# Fitting a minibinder to the helical face of a CsbD family protein

A lysine stands out among the valines and alanines on one helical face of the target, a CsbD family protein from Mycobacteriales. Its side chain offers a binder both a hydrocarbon stem to lean on and a positive tip to pair with. The starting design, a helical minibinder of 93 residues, lies along this face. All structures and effects described here come from computation, not from experiment.

Target sequence: MSDKNAAQDAVKGVVEGAKGKVKEAVGTVTGRDDMIREGHAQQDKAESQRDAAKKEAQAEQARAEAHIDEQRQKADQDPES

Starting binder sequence: SISKSEVEEFVDDIMDIIRPFLGLSPKKYNKYRKKLDKAAEKADSPESFVDLVESVFDIILEILEEQGISKELRKKAKEELSEEIAEIVEALR

A model of the two together, with the target as the first chain:
Amino acid sequence: MSDKNAAQDAVKGVVEGAKGKVKEAVGTVTGRDDMIREGHAQQDKAESQRDAAKKEAQAEQARAEAHIDEQRQKADQDPES
Amino acid sequence: SISKSEVEEFVDDIMDIIRPFLGLSPKKYNKYRKKLDKAAEKADSPESFVDLVESVFDIILEILEEQGISKELRKKAKEELSEEIAEIVEALR
């Protein structure tokens, strides 16, 4: 149960977004439409990565809540296991 | 905390973007790479990673000014880069 995977995915999304924005800005000032398109595609990928990280974090929170409830239930049923 | 290898890869990737498309000489490349390496050394938290990204954006704007890119285009680039900073802060909160 590594909780660092969600944080690493969020950082990857930020990294990709920053790189894509750099490409877009540089492409804009240099007049390179191909670079602008690459930057936009990279920013789209970054958004998907951040969305996936957010959903993974939400799933981890839901599992943690269920686990806490399960531990309380087990404590009531079988206090000496 | 943020992985050092991810930070170093980010710096590598940024320099690979800006060197060929902004035409950095080896001397300018080394100058800006050293600045980014120093900021990257300190990037061990979401807050310090934002500082690294700000350093990247400041360097890009400095390069554009050195190359004589018009003030209008530099202002547009600055606005786009500033929008990304706000998105990064929200994403890392």

The lysine is target K19, which forms a salt bridge with binder D13 and touches binder F10, I14 and I17. Below, target residues are always labelled as such, and all others belong to the binder. Each mutant is built from and compared with the parent, meaning the best design so far.

## Around target V11, V14 and V15

With E6L, P20V and V53I, predicted binding comes out weaker than for the parent. In helix 1, E6 only grazes target K12, whereas leucine rests on target V11 and V15. Position 20 makes no lasting contact, and position 53 in helix 3 stays at the fringe of the interface. The new hydrophobic contacts look suitable and do not explain the loss. The parent is kept.

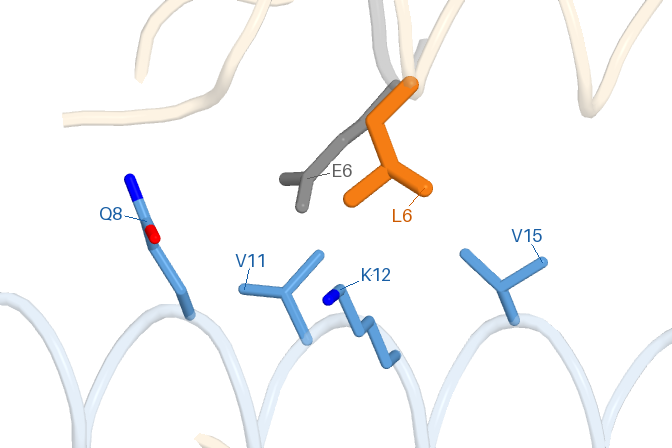
E6L beside target Q8, V11, K12 and V15, with the old side chain gray, the new one orange and target residues blue. Each close-up shows one of several predicted models, with close polar atoms joined by dashes; a bond that most other predictions lack is treated as absent in the text.

The predicted affinity for S48T with I88V is essentially unaltered. Position 48 in helix 3 does not engage the target. In helix 4, valine reaches target V14 just as isoleucine does, so the extra carbon seems dispensable. Neither substitution is kept.

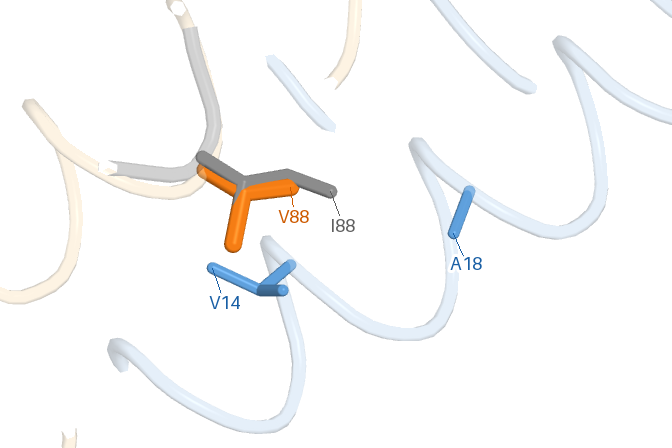
I88V beside target V14 and A18.

The binder with D51L, I88V and A91T is expected to bind about as avidly as the parent. A91 in helix 4 merely brushes target V14 and R50, while the larger threonine settles against target A10 and V14. V88 still meets target V14, and position 51 stays out of contact. L81 loses target A25, which may offset the added packing. The starting design remains the parent.

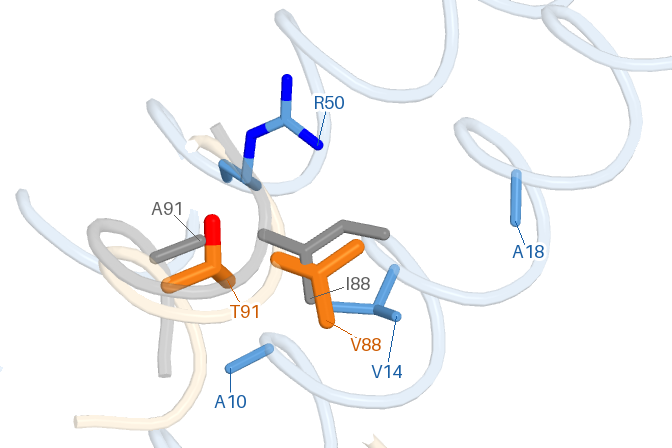
A91T and I88V with target A10, V14, A18 and R50.

## From target E24 to M35

The thing to know about F21L with L73F is that the pair weakens the predicted interaction. In the parent, F21 in helix 1 lies against target R32 and M35, and L73 in helix 4 covers target V29. The mutant cannot be placed reliably on the target, so its contacts offer no explanation. Both substitutions are dropped.

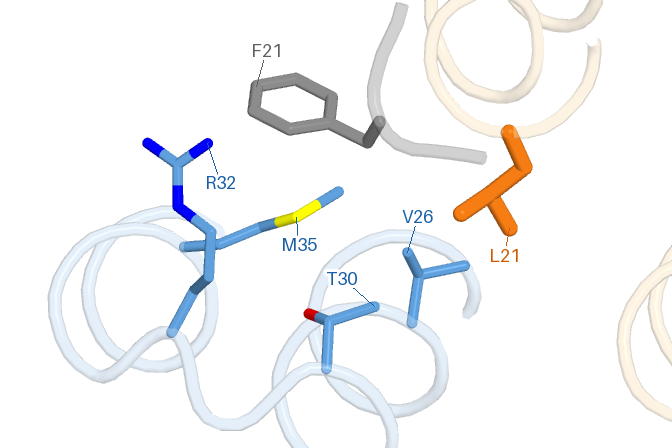
F21L, laid onto the parent's pose, near target V26, T30, R32 and M35.

Once F21N and E80L are made, the binder is predicted to grip the target more tightly than the parent does. Asparagine keeps the contact with target M35 and hydrogen-bonds to target R32, a loop residue the ring only leaned on. In helix 4, E80 holds its negative charge close to that of target E24; leucine removes this likely repulsion and rests against target E24 and A25. Elsewhere, E83 gains a salt bridge with target K21, V53 meets target A18, and E84 reaches target G17. Either substitution could account for the gain, and both enter the new parent.

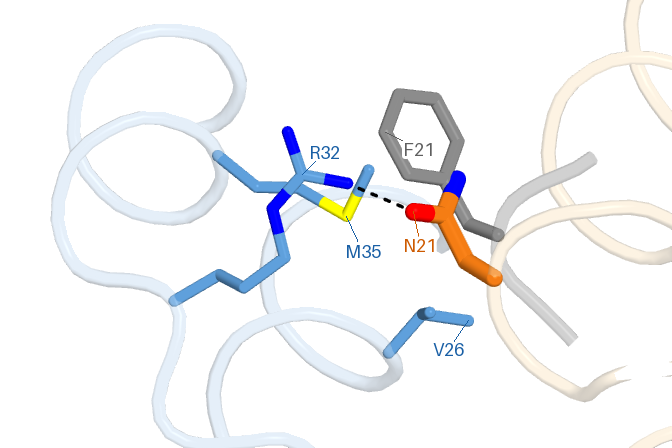
F21N with target V26, R32 and M35.

## Along the target helix, from A10 to V29

The prediction is that S45T, I88V and A91I leave binding about unchanged. Isoleucine turns the glancing contacts of A91 with target A10, V14 and R50 into firmer packing, but V53 loses target A18. V88 retains target V14, and loop position 45 makes no lasting contact. Extra packing evidently need not improve a design, and the parent stays.

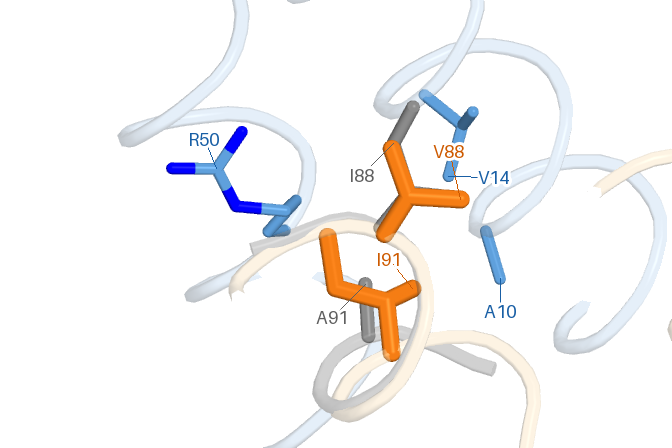
A91I and I88V near target A10, V14 and R50.

With L22R, F49R and L64M, computed binding comes out far weaker than for the parent. All three original residues cover valines: L22 in helix 1 meets target V26, while in helix 3 F49 meets target V14 and V15, and L64 meets target V29. No dependable bound arrangement emerges for the mutant. Burying charged arginines against hydrocarbon is a plausible cause, although no substitution is tested alone. The set is discarded.

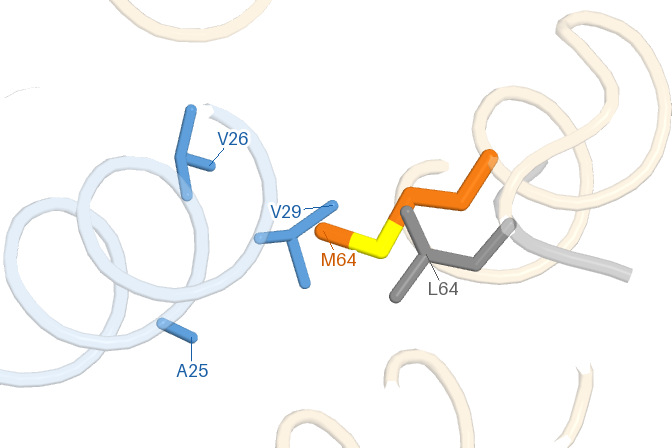
L64M near target A25, V26 and V29.

Predicted affinity for S1V with I14L is compromised. The N-terminal serine skims target Q8, and valine adds only a light touch on target V11. In helix 1, leucine contacts target K19 and V22 just as I14 does. Yet F49, V53 and L92 lose target V15, A18 and A10, respectively, perhaps because the different branching shifts how the helices sit. Neither substitution is retained.

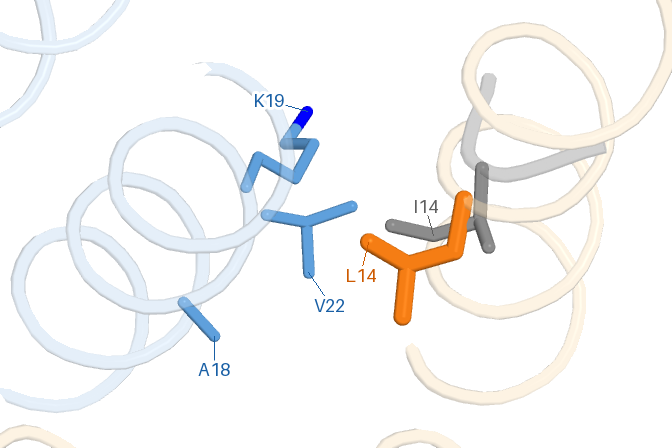
I14L beside target A18, K19 and V22.

The binder with F10H, V56L and I60F is expected to bind less avidly than the parent. F10 in helix 1 spans target V15, A18 and K19. The more polar histidine keeps target V15 but trades the remaining packing for a hydrogen bond to target K19. In helix 3, position 56 loses its faint touch on target V22, and the bulkier F60 moves from that valine to target A25 and V26.

Neighbours rearrange too: I17 switches from target V22 to V26, I18 picks up target V22, and L22 and L81 lose target V26 and A25, respectively. This suggests a disturbed fit at the hydrophobic centre. The parent is kept.

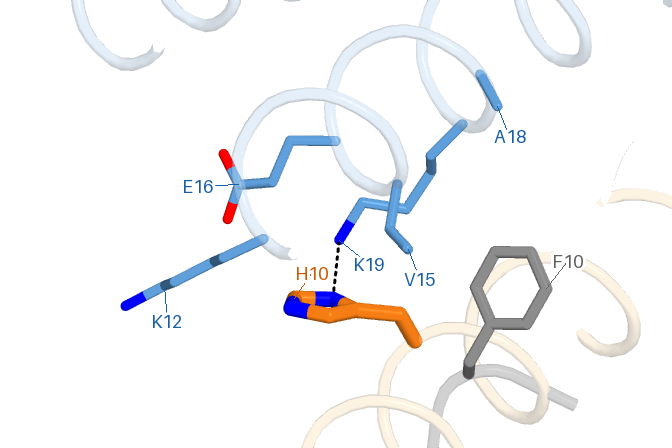
F10H among target K12, V15, E16, A18 and K19.

## Target R50 and the flanking valines

Together, E62L, E87I and R93N strengthen the modelled interaction. E87 in helix 4 forms a salt bridge with target R50, and isoleucine replaces it with packing on the same arginine. An exposed salt bridge competes with water, so a nonpolar contact may be worth more here. Positions 62 in helix 3 and 93 at the C terminus have no stable target contact, but could contribute indirectly. Although V53 loses target A18 and L92 loses target A10, this mutant becomes the parent.

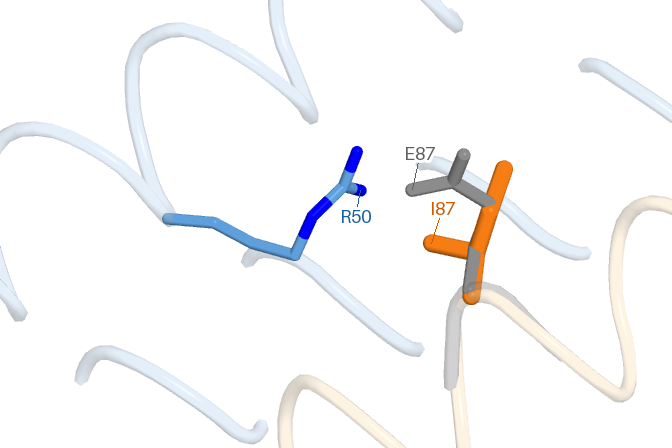
E87I next to target R50.

Once E6L, L64M and A91T are made, the predicted grip is tighter than the parent's. E6 only skims target Q8 and V11, while leucine lies across target V11, K12 and V15. The flexible M64 keeps target V29 and adds target V26, and T91 closes in on target V14 and R50. N21 also gains target V26, and L92 recovers target A10. Broader cover of the valines probably helps, and all three substitutions are carried forward. Each has appeared earlier in a rejected mutant, which shows why a group's outcome cannot be assigned to every member.

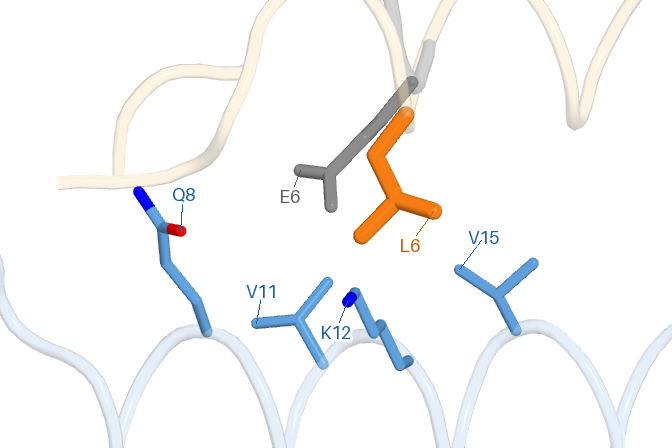
E6L with target Q8, V11, K12 and V15.

## The periphery and target V29

The expectation is that P20V, P46N and S48T leave binding much as it is. None of these positions, in helices 1 and 3, holds a target contact before or after, which fits the neutral result. None is adopted.

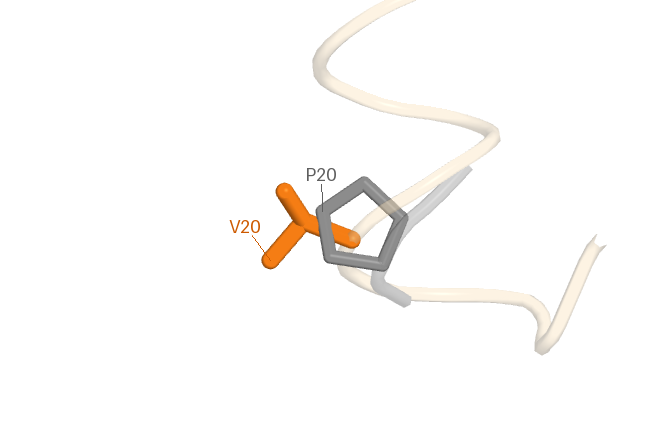
P20V, with no target residue close enough to draw.

With D44S, L73K and I88V, predicted binding comes out about equal to the parent's. Lysine keeps the leucine's contact with target V29, presumably through its hydrocarbon stem. V88 again holds target V14, and loop position 44 stays clear. Elsewhere, S3 gains a backbone hydrogen bond to target Q8 and F49 reaches target V11, while L81 loses target K21. The parent stands.

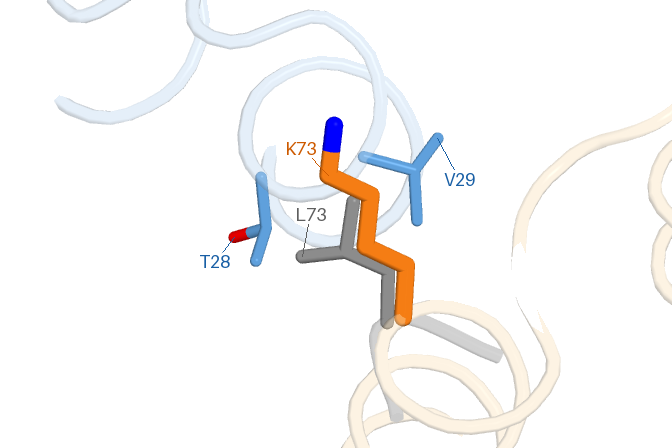
L73K beside target T28 and V29.

Computed affinity for S55A, L73K and V89E is practically unaltered. Positions 55 in helix 3 and 89 in helix 4 do not engage the target, and K73 again rests on target V29. This end of the interface seems to tolerate a charged tip on a long side chain. The mutant is set aside.

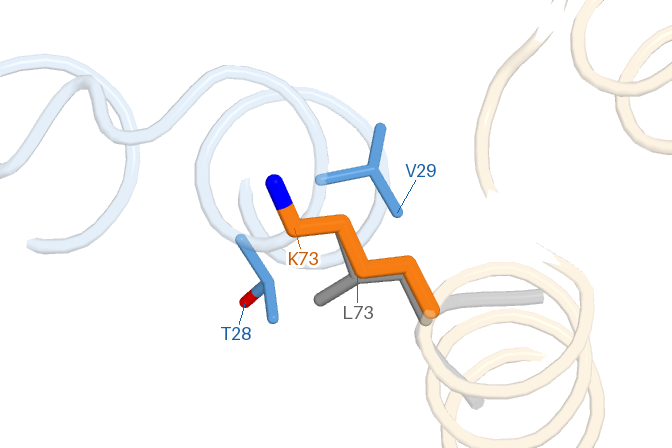
L73K in this mutant, with target T28 and V29.

## Target K19 to T28 and the binder's helix 3

The binder with D13W, I60F and L80Y is predicted to bind far less avidly than the parent. Tryptophan in helix 1 lies on target K19 and K23 but cannot form the aspartate's salt bridge. F60 extends from target V22 onto target A25 and V26, and Y80 adds target T28 to the leucine's contacts. I17 gains target V26, but L6, I14 and I17 lose target K12, K19 and K23, respectively. The lost charge pair, crowding by three large rings, or both may be responsible. The mutant is rejected.

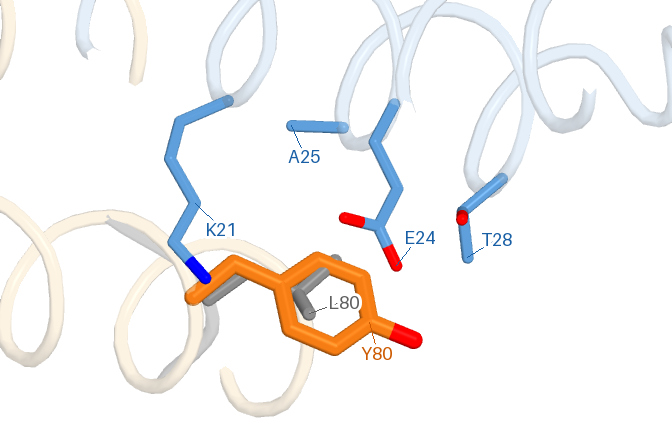
L80Y among target K21, E24, A25 and T28.

The thing to know about D51L with S55I is that the pair leaves the predicted interaction largely alone. Neither helix 3 position makes a lasting target contact, so the new hydrophobic side chains have no target surface to cover. L92 loses target A10 at little apparent cost. The parent is retained.

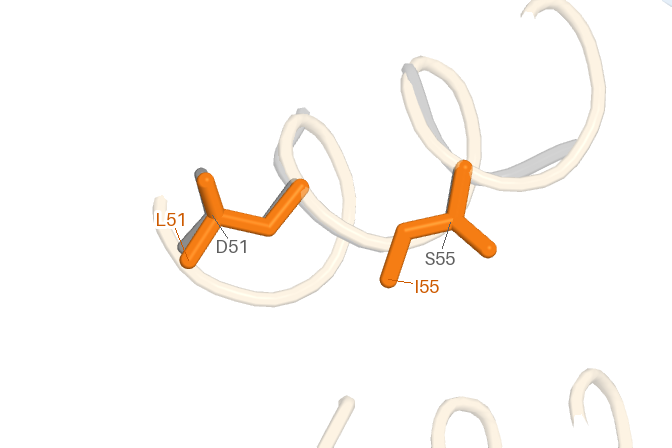
D51L and S55I, with no target residue near enough to show.

## The whole interface

The best design carries E6L, F21N, E62L, L64M, E80L, E87I, A91T and R93N. It is predicted to bind far better than the starting design, and its interface is modelled with confidence.

Final binder sequence: SISKSLVEEFVDDIMDIIRPNLGLSPKKYNKYRKKLDKAAEKADSPESFVDLVESVFDIILLIMEEQGISKELRKKAKELLSEEIAIIVETLN

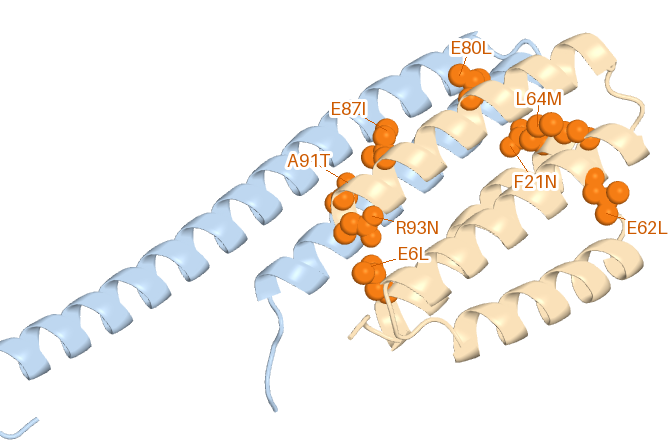
The final complex, with the target pale blue, the binder pale orange and side chains that differ from the start as orange spheres.

The predictions favor a continuous hydrophobic strip over the target's valines. I2, L6, F10, F49, I88 and L92 cover target V11, V14 and V15. I14, I17, F57, I60 and L81 surround target V22, and L22, M64, I69 and L73 continue over target V26 and V29. Valine at 88 and lysine at 73 appear tolerated.

Along the charged borders, the favored design pairs D13 with target K19 and E83 with target K21. It offers hydrogen bonds from N21 to target R32 and from E84 to the backbone of target A18. It also places uncharged side chains beside charged ones, with L80 at target E24, and I87 and T91 at target R50.

Because the substitutions come in groups, the cautions are inferences. The predictions argue against an acid beside target E24, arginines facing the valines, loss of the F10 packing or D13 salt bridge, and an aromatic ring at position 60. Even a change of branching at position 14 deserves care, while mutants altered only away from the interface show no predicted gain.